Scientist: The target is the thioredoxin-like fold domain-containing protein from a Heimdallarchaeota archaeon.

Target sequence: MKKPKVEVFSPVGVCGCSFATWIDNVWDILMKYKDYLEIESLTSDSSRAHKLGVGGQTVVINGESIPVFLLEQTLLKLLGKTLPIGDVL

Starting antibody Fv: VH: QVQLQQSGSELVRPGASVKLSCKASGYTFTKYNMHWVKQRPGQGLEWIGTIITFIRQAYYDEKFKNKATLTVDTSSSTAFMQLSSLTSEDSAVYFCTRTLPFGRSAGNLDYWGQGTLVTVSA VL: QAVVTQESALTTSPGETVTLTCRSSTGIGRSRYFVNWVQEKPDHFFTGLIGDASNRLPGVPARFSGSLIGHKAALTITGAQTEDESVYFCALVGPGYVVFGGGTKLTVL

Predicted starting complex, target first:
């Protein structure tokens, strides 16, 4: 099974107020599933961001831009039977 | 090779300010967060604050938010910490260390600066 | 914020197995932060040992291992050596903070 690729694009040189809230929300979700994901940090000025046509404060999963409010449900759908069911530690 | 090179020791008077530097090399500076840490003699480590280098956003422990100011110069790959209104309580060795926020090897305090001794003396 | 507690000191002998622990009142896990172990050698020489509770960093000797046991983080040195005499810190790394334990001074006699 190939782990979903999750690319986290951070802004360059902008106000950090909205970024702080955004990154906390992304962190809280991604950390739950980190063992099942291939996560990469990038910036909005990277060649990868340009190729994808995305800006900062963007999460891309398997090439698709995903808004934070859909992030966890998107991961649950992709991970399906990969996740252990039941108790957490 | 990854290296965090800190500025030389400082001998300063109470009430003055000092600006410490941490020059990064061997990696993409803006991909990593930079943390600043205080160690007084015979004591453990205190987290001072963290700067997210690519947006220049800093976060501080409550104890240090009126003491320390974290900045970066991305063109020189250098992080700075200014300490203001120095007192004897500020005499310590100060370290910089990095983490990658996401990805392979994320969250590792893998490299540390050599430390900068600050001595506040009347 | 969270208080992270470690043994203040431990003594072992060359060849022995020793385990250092790191605990918090709310328990230590991997779902909210990255758990680190860091070594302080003499003259303020700090290096990372373990990341994300159990991942040995490059260049770290295989005798060092990290684990989560009973909602505590543990650093185990299997076959301690005299050069392992150091202070060891655990640290919890969040998105914009780091919480350090008090540090454990390990003596190897």
């Amino acid at each position: 099974m190939k782990k979903p690729k999750v690319e986290v694009f951070s802004p360059v040189g902008v106000c950090g107020c909205s970024f702080a809230t955004w990154i906390d929300n992304v962190w809280d979700i991604l950390m739950k599933y980190k063992d099942y994901l291939e996560i990469e940090s990038l910036t909005s000025d990277s060649s990868r961001a340009h190729k994808l046509g995305v800006g900062g404060q963007t999460v891309v999963i398997n090439g698709e831009s995903i808004p934070v409010f859909l992030l966890e449900q998107t991961l649950l759908k992709l991970l399906g039977k990969t996740l252990p069911i039941g108790d957490v530690l | 090779q990854v290296q965090l090179q800190q500025s030389g020791s400082e001998l300063v008077r109470p009430g003055a300010s000092v600006k410490l530097s941490c020059k990064a090399s061997g990696y993409t500076f803006t991909k990593y967060n930079m943390h600043w840490v205080k160690q007084r003699p015979g004591q453990g480590l205190e987290w001072i604050g963290t700067i997210i280098t690519f947006i220049r956003q800093a976060y501080y422990d409550e104890k240090f938010k009126n003491k320390a100011t974290l900045t970066v110069d991305t063109s020189s790959s250098t992080a700075f910490m200014q300490l203001s209104s120095l007192t004897s309580e500020d005499s310590a060795v100060y370290f910089c260390t990095r983490t990658l926020p996401f990805g392979r090897s994320a969250g590792n305090l893998d490299y540390w600066g050599q430390g900068t001794l600050v001595t506040v003396s009347a | 914020q969270a208080v992270v507690t470690q043994e203040s000191a431990l003594t072992t002998s060359p060849g022995e197995t020793v385990t250092l622990t790191c605990r918090s009142s709310t328990g230590i896990g991997r779902s909210r932060y990255f758990v680190n172990w860091v070594q302080e050698k003499p003259d303020h020489f700090f290096t990372g040992l373990i990341g994300d509770a159990s991942n040995r960093l490059p260049g770290v000797p295989a005798r060092f291992s990290g684990s989560l046991i009973g909602h505590k983080a543990a650093l185990t040195i299997t076959g301690a050596q005299t050069e392992d005499e150091s202070v060891y810190f655990c640290a919890l790394v969040g998105p914009g903070y780091v919480v350090f334990g008090g540090g454990t001074k390990l003596t190897v006699l």

Every structure and binding effect here is a computed estimate that experiments would have to confirm.

The first round is H:R104G, with H: and L: marking the antibody's heavy and light chains, each numbered sequentially. H:Arg104, in CDR-H3, only grazes target Glu38. Is the variant going to bind worse?

Colleague: Yes, far worse by prediction, with no reliable pose. So faint a contact hardly explains that. Glycine may leave the loop too flexible.

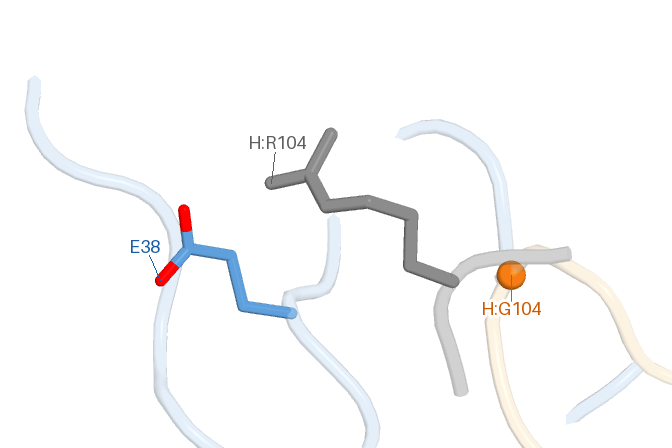
H:R104G overlaid on the earlier pose near Glu38, with the old side chain gray, the new one orange and target residues blue. Only one of the repeated predictions is pictured each time, with dashes for its possible hydrogen bonds; the description keeps to bonds found in a majority of the models.

Scientist: Next is H:F102I+L:D52N. H:Phe102 packs against target Val8, Ile23, Trp27, Leu30 and Ile39. L:Asp52, in CDR-L2, forms a salt bridge with Lys34 and lies near the like-charged Asp35. Would the pair tighten or loosen the grip?

Colleague: Loosen it greatly, the predictions say, leaving the pose uncertain. Isoleucine may underfill that hydrophobic patch, and asparagine cannot form a salt bridge. Either could be responsible.

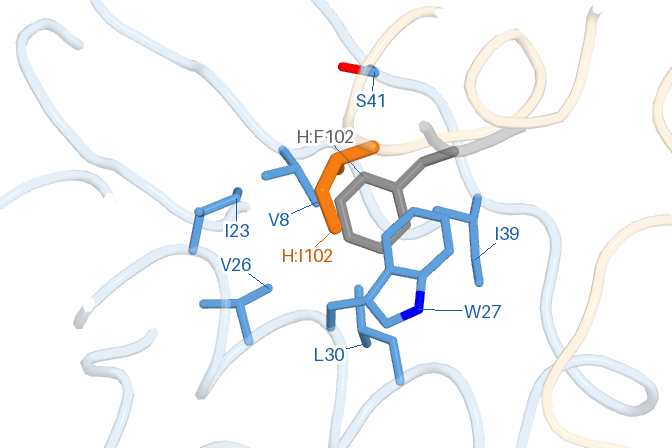
H:F102I among target residues including Val8, Ile23, Trp27, Leu30 and Ile39.

Scientist: L:Ser31, in CDR-L1, just brushes target Met31 and Lys32. Is L:S31Y likely to make the binder stickier?

Colleague: No, likely far less sticky, and no clear pose emerges. A bulky ring may not fit where serine sits, though size need not be the whole story.

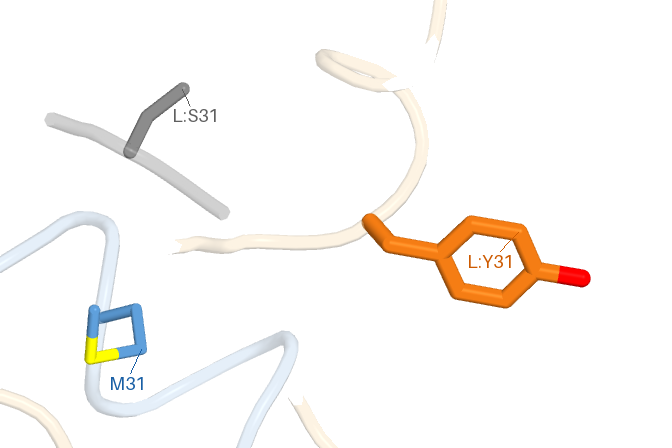
L:S31Y overlaid on the earlier pose beside target Met31.

Scientist: H:Tyr59, in CDR-H2, rests on target Ala20. L:Arg30 packs against the like-charged Lys34, makes a backbone hydrogen bond with it, and forms a salt bridge with Asp35. Could H:Y59N+L:R30K give a tighter hold?

Colleague: No, the predicted hold is much looser, without a dependable pose. Asparagine gives up the ring's packing surface, while lysine keeps the charge but offers fewer hydrogen bonds. The effects can't be separated here.

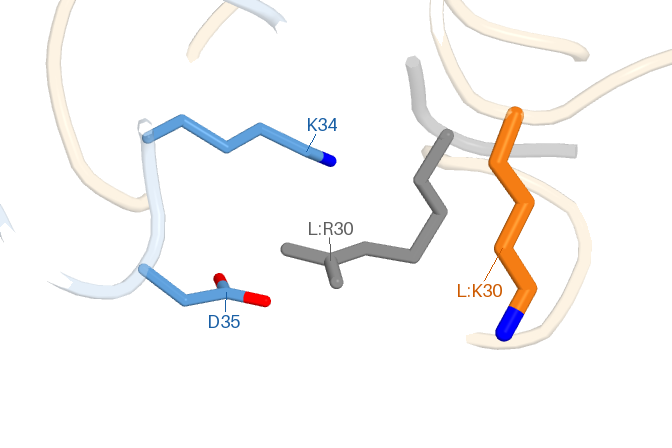
L:R30K near target Lys34 and Asp35.

Scientist: Back to L:Ser31 and its faint contact with target Met31 and Lys32. Can L:S31A be regarded as beneficial for engagement?

Colleague: No, it is predicted to be strongly detrimental, with the pose unresolved. Alanine adds no bulk, so perhaps the hydroxyl, missing from this spot in both variants, is what matters. The contacts alone don't explain it.

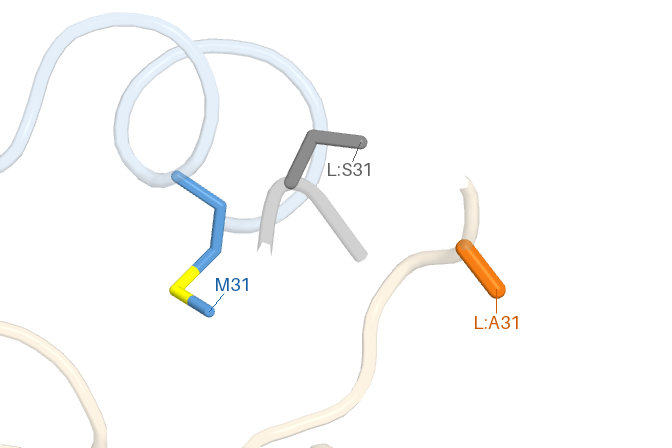
L:S31A overlaid on the earlier pose beside target Met31.

Scientist: H:Ile52, in CDR-H2, packs on target Phe19, and H:Arg104 still skims Glu38. Is the H:I52F+H:R104P variant going to bind worse?

Colleague: No, it is predicted to bind better and becomes the working design. H:Phe52 stays against Phe19, and H:Pro104 lightly touches Ile39. Two aromatic rings may pack well, and proline may steady the loop where glycine loosened it. Neither swap can take the credit alone.

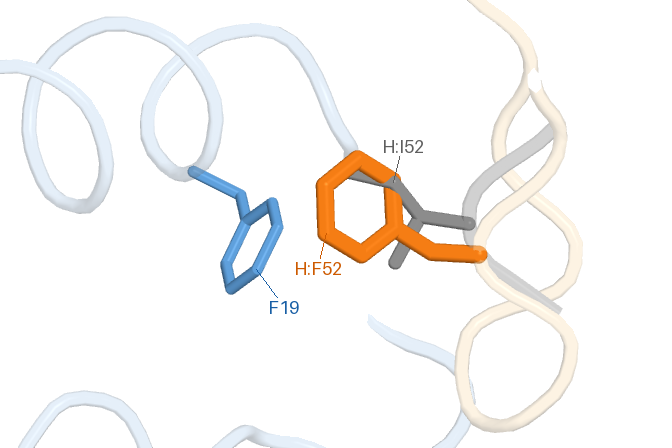
H:I52F against target Phe19.

Scientist: On that design, L:Arg30 has its packing and backbone hydrogen bond with target Lys34, plus the Asp35 salt bridge. Would L:R30T tighten or loosen the grip?

Colleague: Loosen it sharply in the prediction, which finds no trustworthy pose. Threonine is short and neutral, so it probably cannot replace arginine's reach toward an acidic partner.

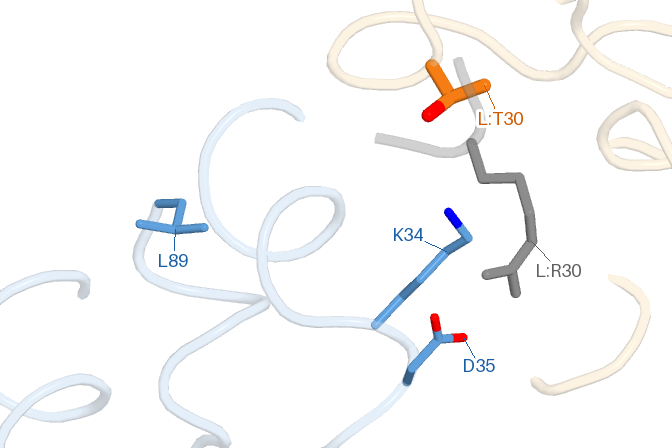
L:R30T with target Lys34, Asp35 and Leu89.

Scientist: L:Phe34, in CDR-L1, lies against target Trp27, Met31 and Lys34. Is L:F34W likely to make the binder stickier?

Colleague: No, likely much less sticky, and its placement is uncertain. Tryptophan is still aromatic, but its double ring may be too large for a space fitted to phenylalanine.

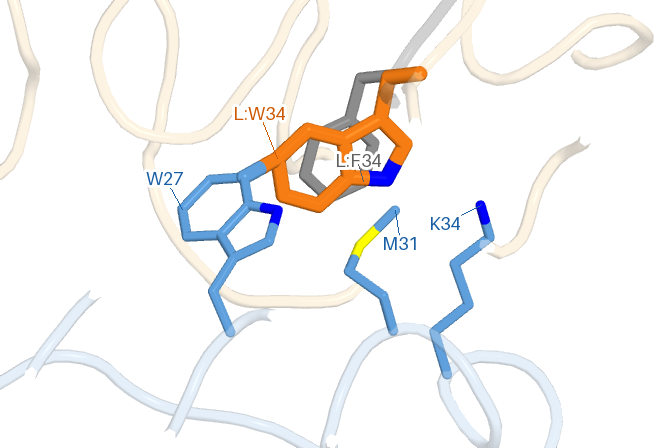
L:F34W beside target Trp27, Met31 and Lys34.

Scientist: L:Gly94, in CDR-L3, makes only glancing contact with target Trp27. Could L:G94S give a tighter hold?

Colleague: No, the computed hold is far looser, with no settled pose. That contact offers little explanation. The loop may need a backbone shape that glycine allows, or lack room for a side chain.

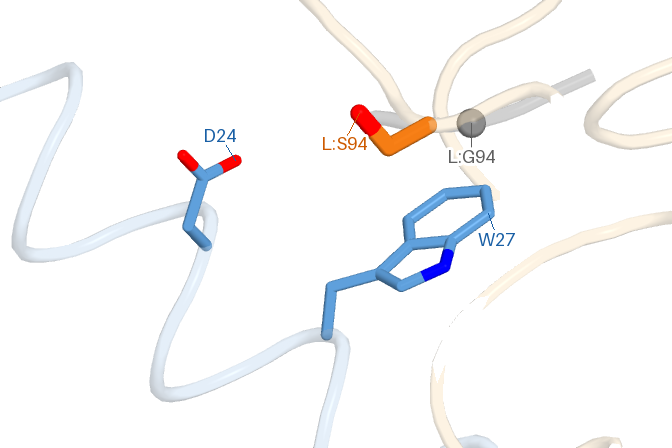
L:G94S near target Asp24 and Trp27.

Scientist: L:Ser31 still brushes target Met31 and Lys32, while L:Pro95, in CDR-L3, packs on Trp27. Can L:S31D+L:P95I be regarded as beneficial?

Colleague: No, it is modelled as highly detrimental, and the pose is unreliable. Aspartate replaces the hydroxyl with a charge, and isoleucine removes a rigid ring that sits well against tryptophan. Either might hurt, and other replacements of this serine have been costly alone.

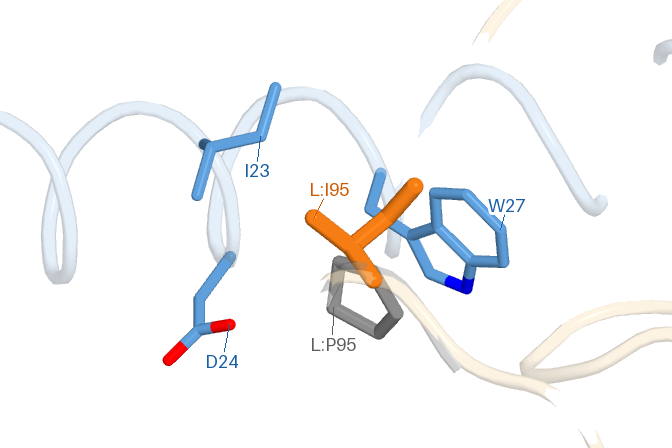
L:P95I overlaid on the earlier pose near target Ile23, Asp24 and Trp27.

Scientist: Now L:S31F+L:R32I changes that same lightly touching serine and L:Arg32, which makes a backbone hydrogen bond with target Trp27. Is this variant going to bind worse?

Colleague: Yes, far worse by prediction, again without a clear pose. Two polar residues become hydrophobic, which probably suits the charged surface around target Asp28 and Lys32 poorly. Arginine's share of the loss is unknown.

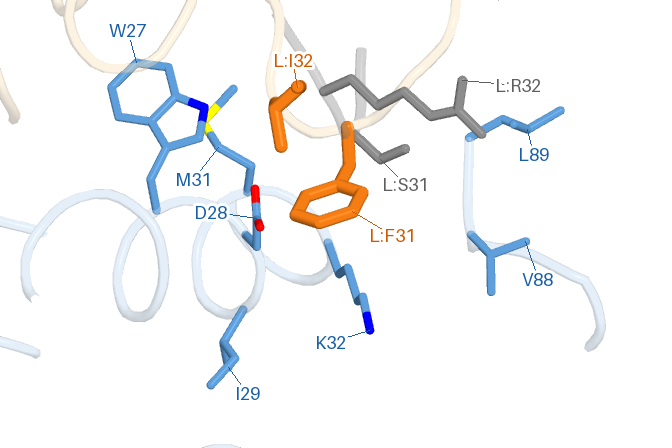
L:S31F+L:R32I overlaid on the earlier pose near target Trp27, Asp28, Met31 and Lys32.

Scientist: L:Tyr33 grazes target Met31 and Lys34, and L:Phe34 packs on both and on Trp27. Would L:Y33E+L:F34N tighten or loosen the grip?

Colleague: It is expected to loosen it greatly, and no convincing pose remains. Two rings give way to smaller polar groups, plausibly stripping hydrophobic cover from Trp27 and Met31, though their separate costs are unclear.

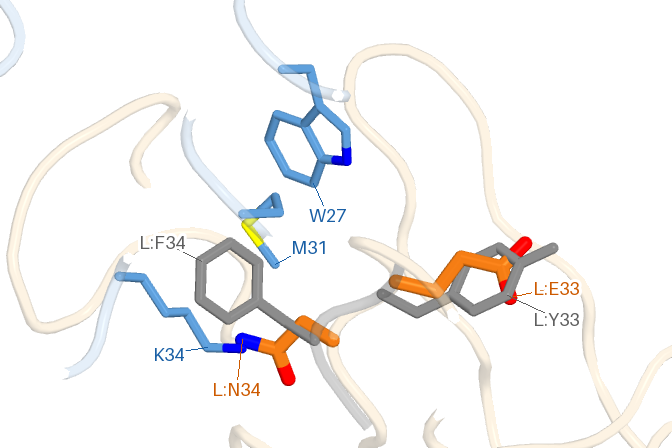
L:Y33E+L:F34N overlaid on the earlier pose beside target Trp27, Met31 and Lys34.

Scientist: H:Pro101, in CDR-H3, only just reaches target Trp27 and Ser41. Is H:P101L likely to make the binder stickier?

Colleague: Yes, likely far stickier, so it joins the working design. H:Leu101 packs against Ile23 and Trp27, and neighboring H:Phe102 gains a backbone hydrogen bond with Ser41. Leucine seems to fill hydrophobic space that proline left open, and may let the backbone settle closer.

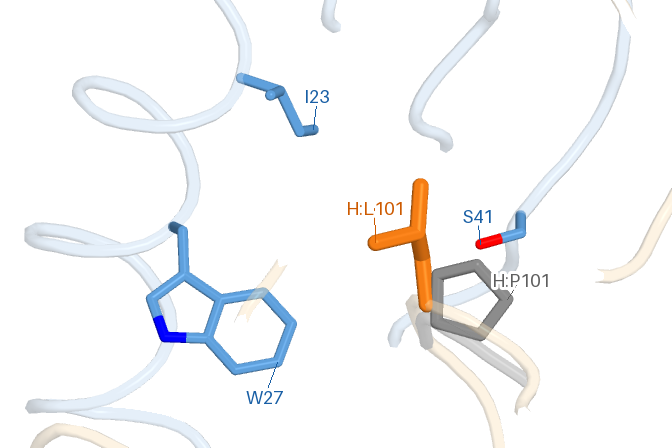
H:P101L among target Ile23, Trp27 and Ser41.

Scientist: H:Phe54, in CDR-H2, now packs on target Ser10 and Phe19, and its backbone hydrogen bonds to that of Gly13. H:Leu101 sits on Ile23 and Trp27. Could H:F54K+H:L101F give a tighter hold?

Colleague: No, the predicted hold is much looser, and the pose shifts. H:Lys54 lies on Leu42 and Thr43, while H:Phe101 keeps leucine's partners and adds a backbone hydrogen bond with Trp27. Despite some new packing, backbone hydrogen bonds vanish between H:Phe102 and Ser41, H:Gly103 and Ile39, and L:Arg30 and Lys34. A charge beside Leu42 or an oversized ring could be the cause.

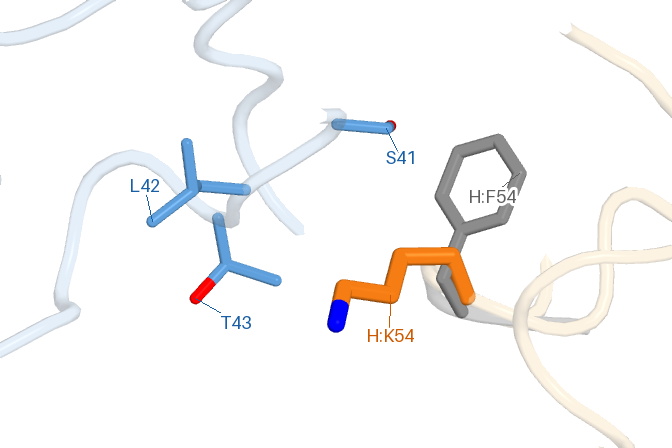
H:F54K near target Ser41, Leu42 and Thr43, with the old binder overlaid on the new pose.

Scientist: H:Lys31, in CDR-H1, skims target Ser41, and L:Phe34 remains against Trp27, Met31 and Lys34. Can H:K31T+L:F34Y be regarded as beneficial?

Colleague: No, it is predicted to be detrimental. H:Thr31 makes no lasting contact, and L:Tyr34 keeps all three partners. The added hydroxyl may sit poorly in that snug space, but the contacts don't reveal which swap is responsible.

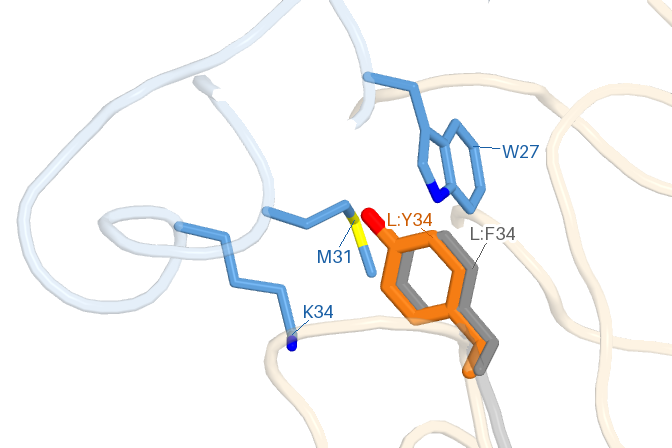
L:F34Y beside target Trp27, Met31 and Lys34.

Scientist: H:Leu101 packs on target Ile23 and Trp27, and L:Asp52 has its salt bridge with Lys34. Is the H:L101Y+L:D52Q variant going to bind worse?

Colleague: Yes, the prediction is far worse, with a shifted pose. H:Tyr101 packs on Ile23 and Ser41 and makes a backbone hydrogen bond with Trp27. L:Gln52 keeps only a hydrogen bond to Lys34. Some packing is gained elsewhere, but H:Phe54 loses Gly13 and Phe19, and H:Ile55 trades Pro11 for Val12. Ring bulk and lost charge are both suspects, neither tested alone.

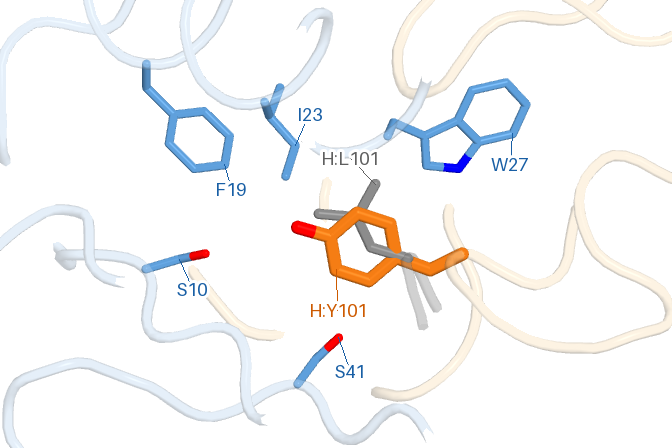
H:L101Y among target Ser10, Phe19, Ile23, Trp27 and Ser41.

Scientist: H:Phe54 still has target Ser10, Phe19 and the backbone bond to Gly13. Would H:F54L tighten or loosen the grip?

Colleague: Tighten it, by prediction, and the working design takes it on. The pose shifts, placing H:Leu54 on Ser41, Leu42 and Thr43. H:Ile55 gains Ser10 and Val12, and H:Tyr59 hydrogen bonds to the Gly16 backbone. In exchange, H:Leu101 leaves Ile23, and the CDR-H3 backbone bonds to Ser41 and Ile39 disappear. Uncharged leucine may suit this strand better than lysine did, and losing those bonds evidently need not be ruinous.

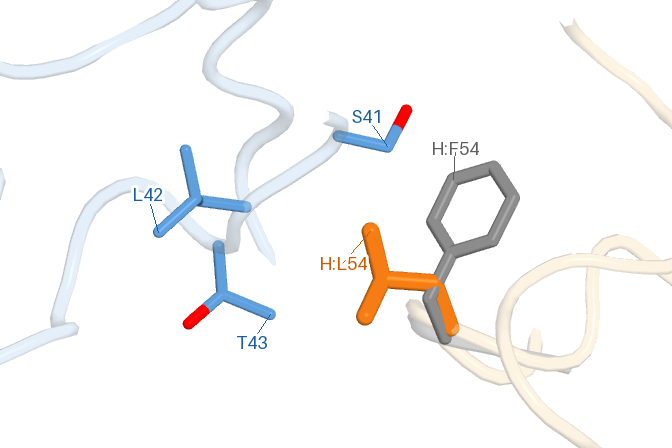
H:F54L near target Ser41, Leu42 and Thr43, with the old binder overlaid on the new pose.

Scientist: In this pose, H:Pro104 makes a backbone hydrogen bond with target Lys34, and L:Arg30 packs on Asp24 and forms a salt bridge with it. Is H:P104K+L:R30K likely to make the binder stickier?

Colleague: No, likely about unchanged, so the working design stays. H:Lys104 keeps the backbone bond and packs on Asp35, L:Lys30 keeps the salt bridge but not the packing, and H:Phe102 picks up Ile23. Lysine seems acceptable at both sites in this pose, although opposing effects could cancel.

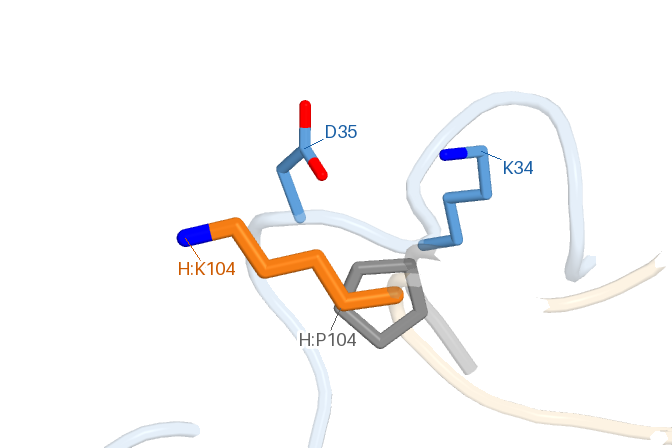
H:P104K near target Lys34 and Asp35.

Scientist: Which design comes out best overall?

Colleague: The one carrying H:I52F+H:F54L+H:P101L+H:R104P, with its light chain unchanged. It is predicted to bind far better than the start, with a confidently modelled interface.

Final sequences: VH: QVQLQQSGSELVRPGASVKLSCKASGYTFTKYNMHWVKQRPGQGLEWIGTIFTLIRQAYYDEKFKNKATLTVDTSSSTAFMQLSSLTSEDSAVYFCTRTLLFGPSAGNLDYWGQGTLVTVSA VL: QAVVTQESALTTSPGETVTLTCRSSTGIGRSRYFVNWVQEKPDHFFTGLIGDASNRLPGVPARFSGSLIGHKAALTITGAQTEDESVYFCALVGPGYVVFGGGTKLTVL

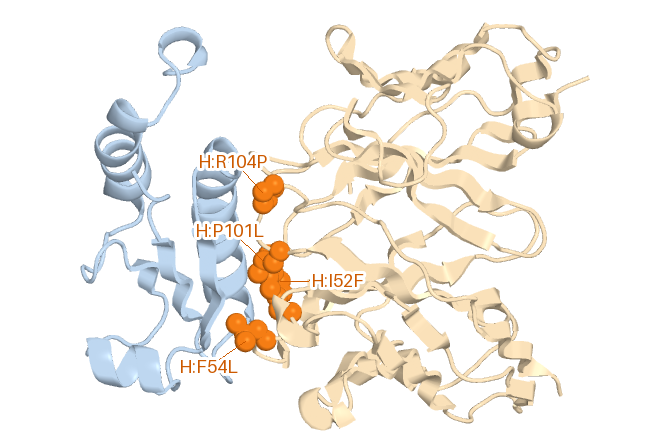
The whole final complex, with the target pale blue, the binder pale orange and side chains that differ from the start as orange spheres.

Scientist: So what does this target want from a binder?

Colleague: The predictions favor well-fitted hydrophobic side chains. H:Phe102 covers target Val8, Trp27, Leu30, Met31, Ile39 and Ser41, while L:Phe34 and L:Pro95 also flank Trp27. H:Phe52, H:Ile55 and H:Tyr59 gather around Phe19. Leucine is favored at H:101, beside Trp27, and at H:54, along the strand from Ser41 to Thr43.

Around that core they favor complementary polar groups: a long positive side chain at L:30 for Asp24, aspartate at L:52 for Lys34, and L:Ser31 and L:Arg32, which both end up hydrogen bonding to Asp28.

They argue against glycine at H:104, threonine at L:30, tryptophan at L:34, and replacing L:Ser31 or L:Gly94, however slight their starting contacts look. Aromatic rings at H:101 and removing the charge at L:52 also look unfavorable, though that evidence comes only from paired swaps.